# Designing a minibinder against a Chitinophaga cupin

The target is a cupin domain-containing protein from Chitinophaga.

Target sequence, possibly a single domain of the protein: MKGTNVMQIAGNEKVKSCPILKTKRFDATLLIMQQGHQIPPHTSSANAMILILEGRIAFMLNEEVTILETGDVFSFGANEIHALQALETARFILIK

Starting binder sequence: MPADRVRFVFARERDADGREVRRLLNQQRLGDRLLDAILYERREGEANYSLAATYEELSEEELARLESLGVKPSDIPVHPER

Here is the predicted structure of the unmutated complex.
Amino acid sequence: MKGTNVMQIAGNEKVKSCPILKTKRFDATLLIMQQGHQIPPHTSSANAMILILEGRIAFMLNEEVTILETGDVFSFGANEIHALQALETARFILIK
Amino acid sequence: MPADRVRFVFARERDADGREVRRLLNQQRLGDRLLDAILYERREGEANYSLAATYEELSEEELARLESLGVKPSDIPVHPER
Repeated sequence: MKGTNVMQIAGNEKVKSCPILKTKRFDATLLIMQQGHQIPPHTSSANAMILILEGRIAFMLNEEVTILETGDVFSFGANEIHALQALETARFILIK
Repeated sequence: MPADRVRFVFARERDADGREVRRLLNQQRLGDRLLDAILYERREGEANYSLAATYEELSEEELARLESLGVKPSDIPVHPER
């Protein structure tokens, strides 16, 4: 059974969302965000974690902004309002 | 020309009924020059922000007013330390 290399998935869309895994306990999704583009403020229905694979993200959570870079792991709770802006073109895995 | 800075301006004010309205102004800048902006708002009792205005809809007067109301702006260089 072959694994999936998320670094080889192409994306030229402003923001691309690619489901990777769906299980009973969690889903994993790859996101690719082009520099200067954003995901507007919103909430998630579940606790979530992101892992930055490439690039730089400004992550807004509860009126605070954290800069996330390659290798950073960041988690946030259900119903916490968050937004993201790609400072540099970025790839990250969302698990929730 | 690409932005060199991203700015998040958080503000809180009251509407005519005395209810809190939270504002989030997200800006892309080149030096002091504003290149793009998006305004979000969240009224008391609402679960999320909603889009209130785009760059084309925001006047210089409203932008200045929102900047003056900001409590904890986050001003982020696009590139790491130079």

All structures and binding outcomes described here are computed predictions, not measurements.

## The strands and their flanking loops

The first step mutates binder arginine 42 to isoleucine and proline 80 to lysine. Predicted binding is greatly reduced relative to the starting design, which remains the reference, the best design so far. Arg42, on strand 3, rests against target Ile81, and the loop residue Pro80 lies against target Arg56. The variant cannot be placed reliably. A lysine near Arg56 could be repelled, but either mutation may be responsible.

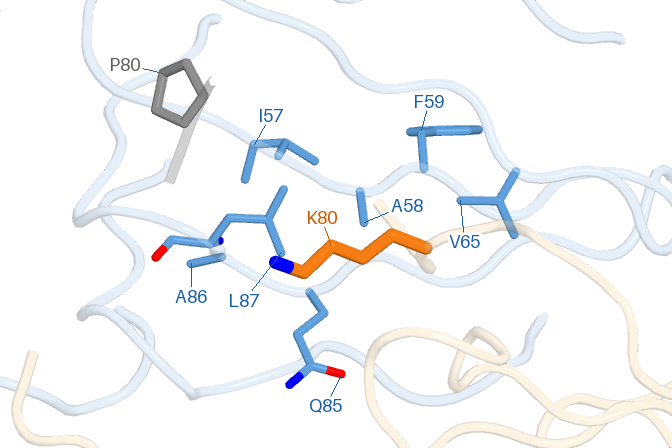
Proline 80 (gray) to lysine (orange), overlaid on the reference pose, with target residues including Ala58, Val65, Gln85 and Leu87 in blue. In every panel, a dashed line is a polar contact in that particular model; the text goes by what most predictions agree on, which may be fewer bonds.

Changing binder phenylalanine 10 to lysine and asparagine 26 to lysine sharply reduces predicted binding. In the reference, Phe10 on strand 1 covers target Met60, Glu63 and Val65, while Asn26 on strand 2 hydrogen bonds to target Gln38 and Gln85. The variant has no dependable pose and is dropped. Burying charge against a partly nonpolar surface is a plausible cost.

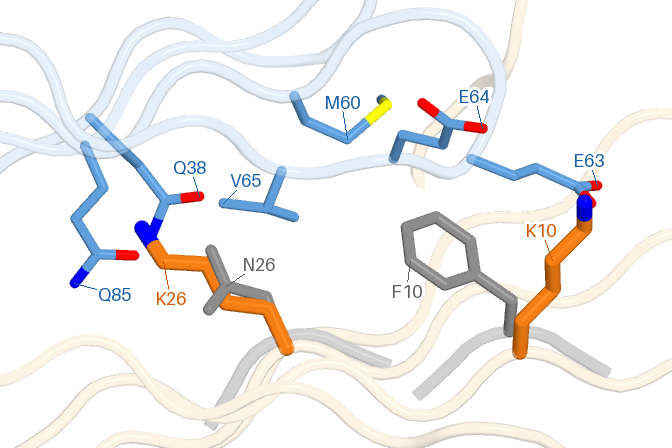
Phenylalanine 10 and asparagine 26 to lysine, overlaid on the reference pose near target Gln38, Met60, Glu63, Val65 and Gln85.

With binder asparagine 48 mutated to tyrosine, predicted binding is much reduced. This loop asparagine only grazes target His42, Thr43 and Ile81, so lost contacts hardly explain why the variant's placement becomes uncertain. There may be too little room for a ring, and Asn48 stays.

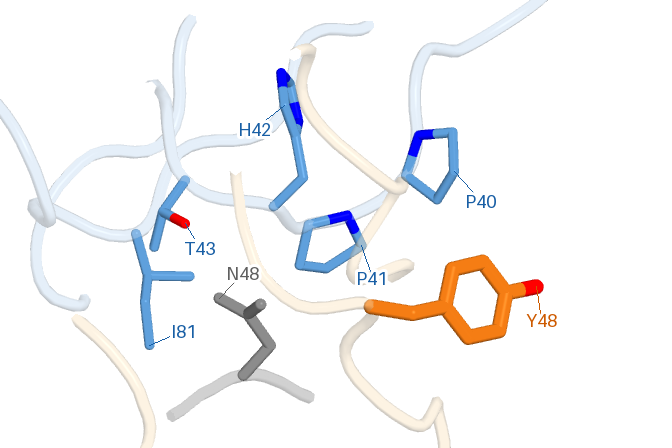
Asparagine 48 to tyrosine, overlaid on the reference pose beside target Pro41, His42, Thr43 and Ile81.

Next comes binder valine 78 to alanine, which greatly reduces predicted binding. Val78 sits in a loop and hydrogen bonds to target Arg56 through its backbone. Alanine could do the same, yet no convincing complex emerges, a result the contacts leave unexplained. The reference keeps valine.

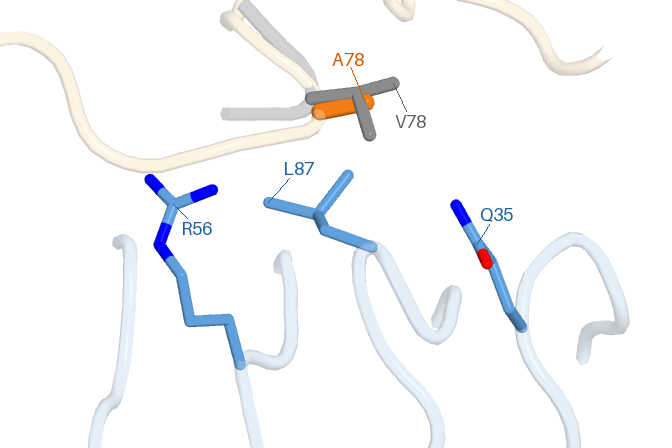
Valine 78 to alanine, with target Gln35, Arg56 and Leu87.

Binder asparagine 26 to glycine is paired with isoleucine 38 to tyrosine, and predicted binding is heavily reduced. Glycine removes the amide that bonds to target Gln38 and Gln85 and may loosen strand 2. On strand 3, tyrosine adds bulk where Ile38 just brushes target Gln38. Either could account for the unresolved pose, and neither is kept.

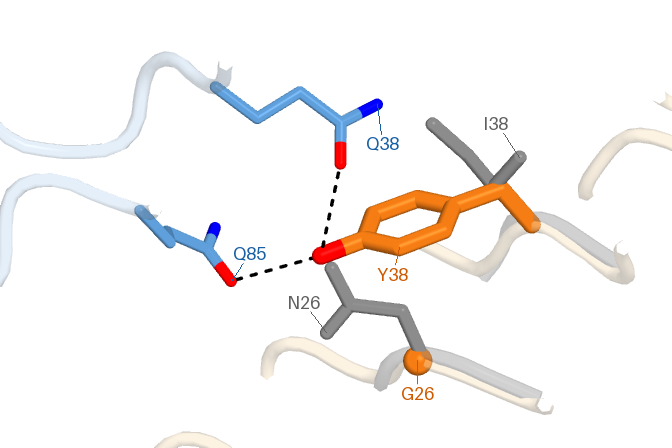
Asparagine 26 to glycine and isoleucine 38 to tyrosine, with target Gln38 and Gln85.

## The surface around target Glu63 and Val65

Mutating binder arginine 22 to threonine and serine 74 to leucine reduces predicted binding. On strand 2, the salt bridge from Arg22 to target Glu63 gives way to a faint contact. On strand 5, Leu74 lies against target Val65 as serine does, but binder Phe10 loses its hold on that valine. Binder Leu24 and Gln28 gain packing against target Met60 and Gly36, respectively, and binder Asn48 gains a hydrogen bond to target Thr43. These gains apparently fail to offset the losses, and the reference stands.

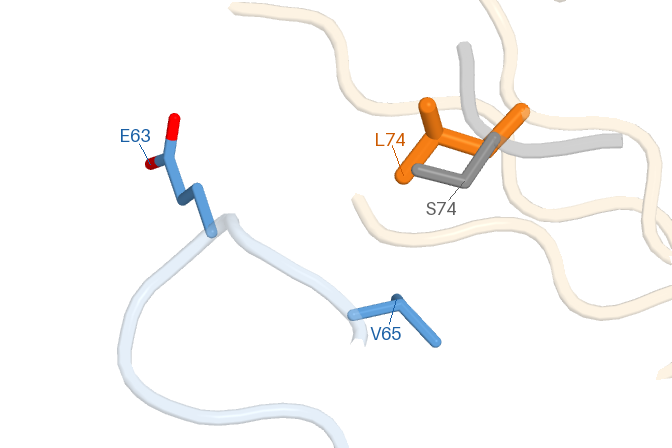
Serine 74 to leucine, with target Glu63 and Val65.

The next step combines binder phenylalanine 8 to leucine with phenylalanine 10 to histidine. Predicted binding is reduced by a wide margin. In the reference, Phe8 meets target Ala58 and Val65, alongside Phe10 on target Met60, Glu63 and Val65. A smaller side chain and a more polar ring probably cover this patch less well, although the variant gives no trustworthy pose to inspect. Both phenylalanines stay.

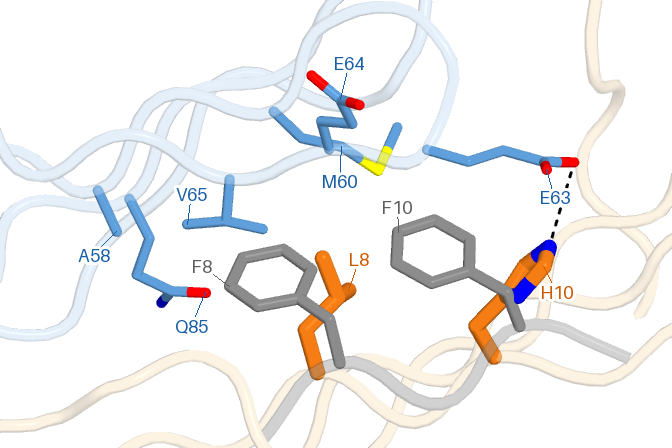
Phenylalanine 8 to leucine and phenylalanine 10 to histidine, with target Ala58, Met60, Glu63 and Val65.

## The surface around target Gln38

Binder asparagine 26 to isoleucine, on its own, improves predicted binding. The hydrogen bonds to target Gln38 and Gln85 disappear, and isoleucine only skims those residues. Its neighbors, however, gain packing: binder Leu24 on target Met60, binder Gln28 on target Gly36, and binder Ile38 on target Gln38. Isoleucine branches close to the backbone, a shape that suits strands, so it may steady the sheet and help it settle against the target. This variant becomes the reference.

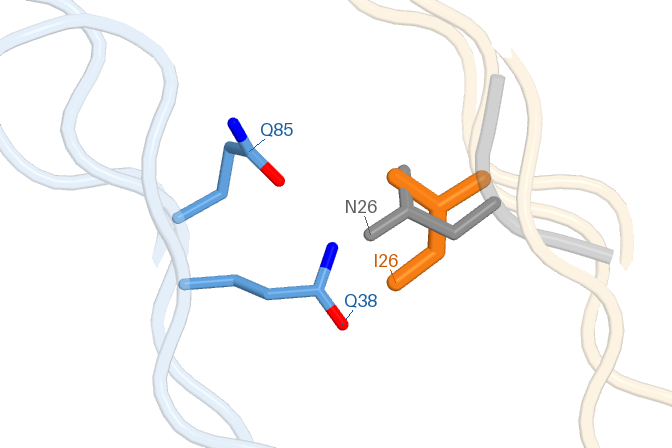
Asparagine 26 to isoleucine, with target Gln38 and Gln85.

After binder isoleucine 38 is changed to threonine, predicted binding is essentially unchanged. The smaller side chain scarcely reaches target Gln38, and binder Leu24 loses its packing on target Met60. In return, binder Asn48 hydrogen bonds to the backbone of target Thr43, and binder Val78 settles against target Leu87. The exchange seems to balance, and the reference retains Ile38.

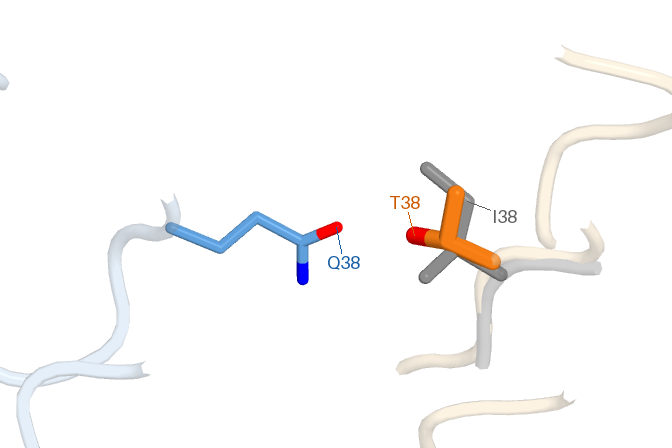
Isoleucine 38 to threonine, beside target Gln38.

Mutation of binder tyrosine 40 to tryptophan leaves predicted binding greatly reduced. Tyr40, on strand 3, hydrogen bonds to target Gln38 and lies against that residue and target Pro40 and Pro41. Aromatic rings pair well with proline, but tryptophan is larger and lacks the hydroxyl, which may be why no reliable pose is found. Tyrosine is retained.

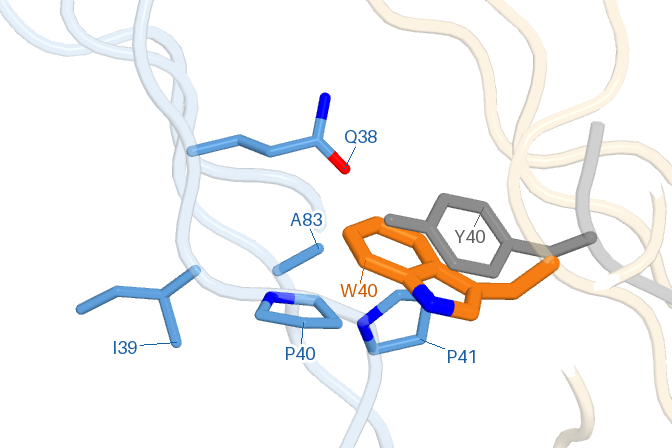
Tyrosine 40 to tryptophan, overlaid on the reference pose near target Gln38, Pro40 and Pro41.

## The target strands bearing Met60, Ile67 and Leu87

Together, binder glycine 70 to alanine and isoleucine 76 to valine give improved predicted binding. Loop position 70 has no lasting contact with the target in either form. On strand 5, Val76 sits against target Ile67 and Leu87, just as isoleucine does, so the contacts do not explain the gain. Alanine might stiffen the loop, or valine might fit more comfortably. Both mutations join Ile26 in the new reference.

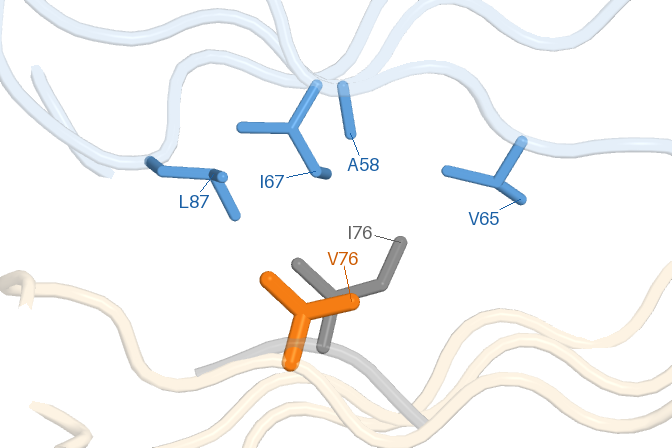
Isoleucine 76 to valine, with target Ala58, Val65, Ile67 and Leu87.

When binder arginine 22 is mutated to tryptophan, predicted binding is sharply reduced. In the current reference Arg22 makes only marginal contact with target Glu63, yet the variant has no well-defined placement. Positive charge may still help near that acidic residue, which would also fit the earlier step containing threonine here. Arginine stays.

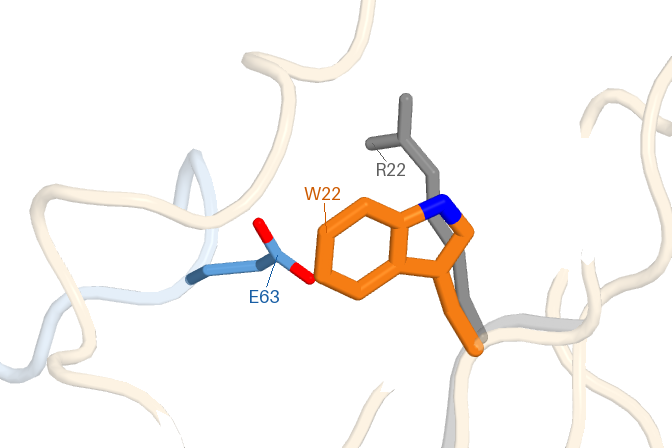
Arginine 22 to tryptophan, overlaid on the reference pose beside target Glu63.

Binder phenylalanine 8 to lysine brings a large reduction in predicted binding. The ring now spans target Ala58, Met60, Val65 and Gln85, and with lysine the complex cannot be modelled with confidence. This mostly nonpolar patch likely favors a broad hydrophobic face, a reading consistent with the earlier pair containing Leu8. The mutation is discarded.

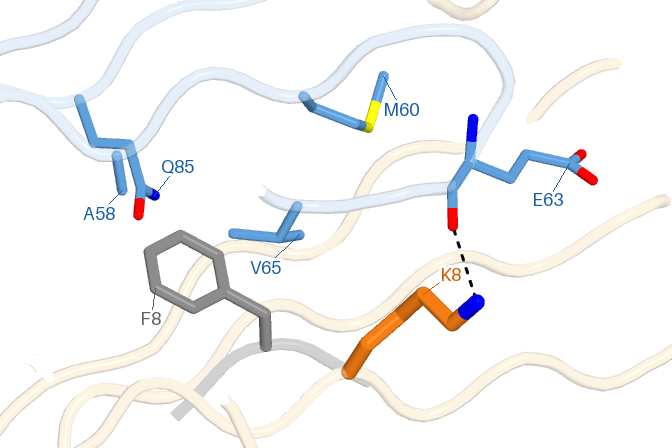
Phenylalanine 8 to lysine, with target Ala58, Met60, Val65 and Gln85.

## Binder strand 2 and other contacts near target Pro41 and Gly36

This step takes binder isoleucine 26 to leucine and asparagine 48 to leucine, and predicted binding is greatly reduced. In the reference, Ile26 now presses on target Met60, and Asn48 hydrogen bonds to the backbone of target Pro41. Leucine alters the branching at position 26 and has no polar side-chain group to offer at 48. The variant's pose is uncertain and the two effects cannot be separated. Neither mutation carries forward.

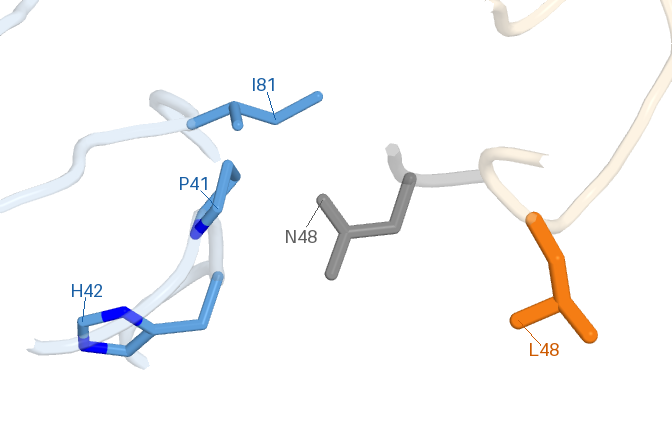
Asparagine 48 to leucine, overlaid on the reference pose near target Pro41, His42 and Ile81.

Changing binder glutamine 28 to threonine reduces predicted binding. Gln28 reaches from strand 2 to lie against target Gly36 and hydrogen bond to its backbone. Threonine appears too short for this and makes only a glancing contact with target Gln85. The reference keeps glutamine.

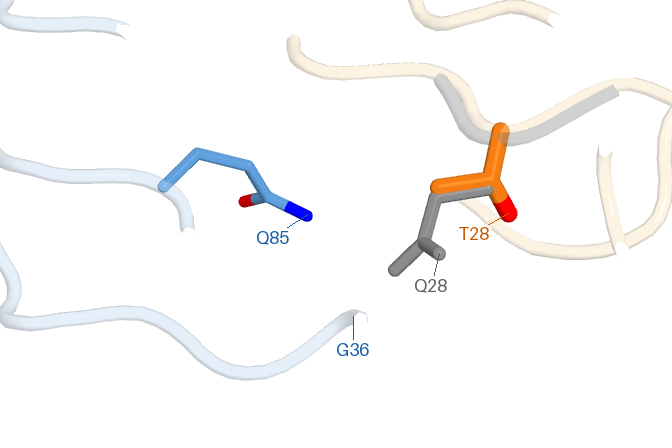
Glutamine 28 to threonine, with target Gly36 and Gln85.

With binder valine 6 to leucine and glutamine 28 to glutamate, predicted binding is much reduced. Leu6, on strand 1, keeps valine's contact with target Leu87 and adds target Gln85. Glu28 loses the hydrogen bond to target Gly36, perhaps because a carboxylate cannot donate one as an amide can. Elsewhere, binder Phe8 and Ile38 lose their packing on target Gln85 and Gln38, respectively, and binder Asn48 loses its bond to target Pro41. Either mutation could drive this wider loosening, and both are dropped.

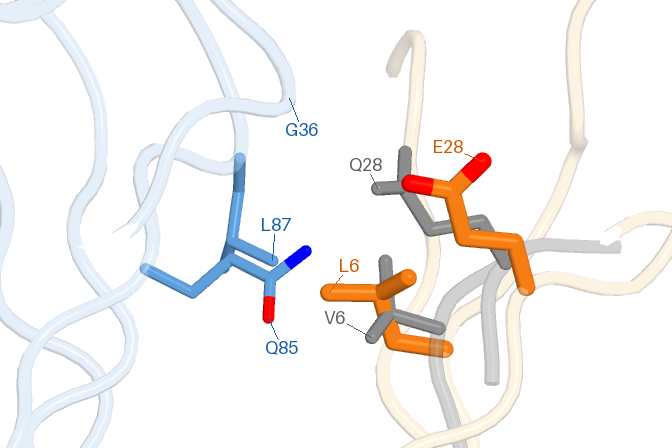
Valine 6 to leucine and glutamine 28 to glutamate, with target Gly36, Gln85 and Leu87.

## The whole interface

The best design carries asparagine 26 to isoleucine, glycine 70 to alanine and isoleucine 76 to valine. Its predicted binding is greatly improved over the start, and its interface is modelled with confidence.

Final binder sequence: MPADRVRFVFARERDADGREVRRLLIQQRLGDRLLDAILYERREGEANYSLAATYEELSEEELARLESLAVKPSDVPVHPER

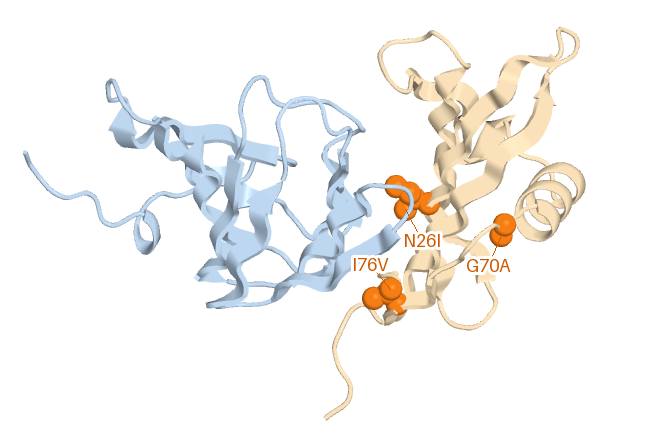
The final complex, with the target in pale blue, the binder in pale orange and side chains that differ from the start as orange spheres.

The predictions favor a binder sheet that lays hydrophobic side chains over target Ala58, Met60, Val65, Ile67 and Leu87. That means aromatic rings at binder positions 8 and 10, supported by aliphatic Val6, Leu24, Ile26 and Val76. At 26, isoleucine is preferred even to a hydrogen-bonding asparagine. Binder Tyr40, Arg42 and Tyr49 cover the patch formed by target Gln38, Pro40, Pro41 and Ile81, while binder position 38 accepts isoleucine or threonine.

Around this packing, the favored design keeps specific polar contacts. Binder Gln28 and Asn48 bond to the target backbone at Gly36 and Pro41, binder Arg12 pairs with target Glu63, and binder His79 bonds to target Glu88. The backbone of binder Pro77 and Val78 holds target Arg56.

On the evidence of single mutations, the predictions advise against lysine at binder position 8, tryptophan at 22 or 40, threonine at 28, tyrosine at 48 and alanine at 78. New charges at 10, 26, 28 and 80 are also suspect, though they appear only in paired mutations.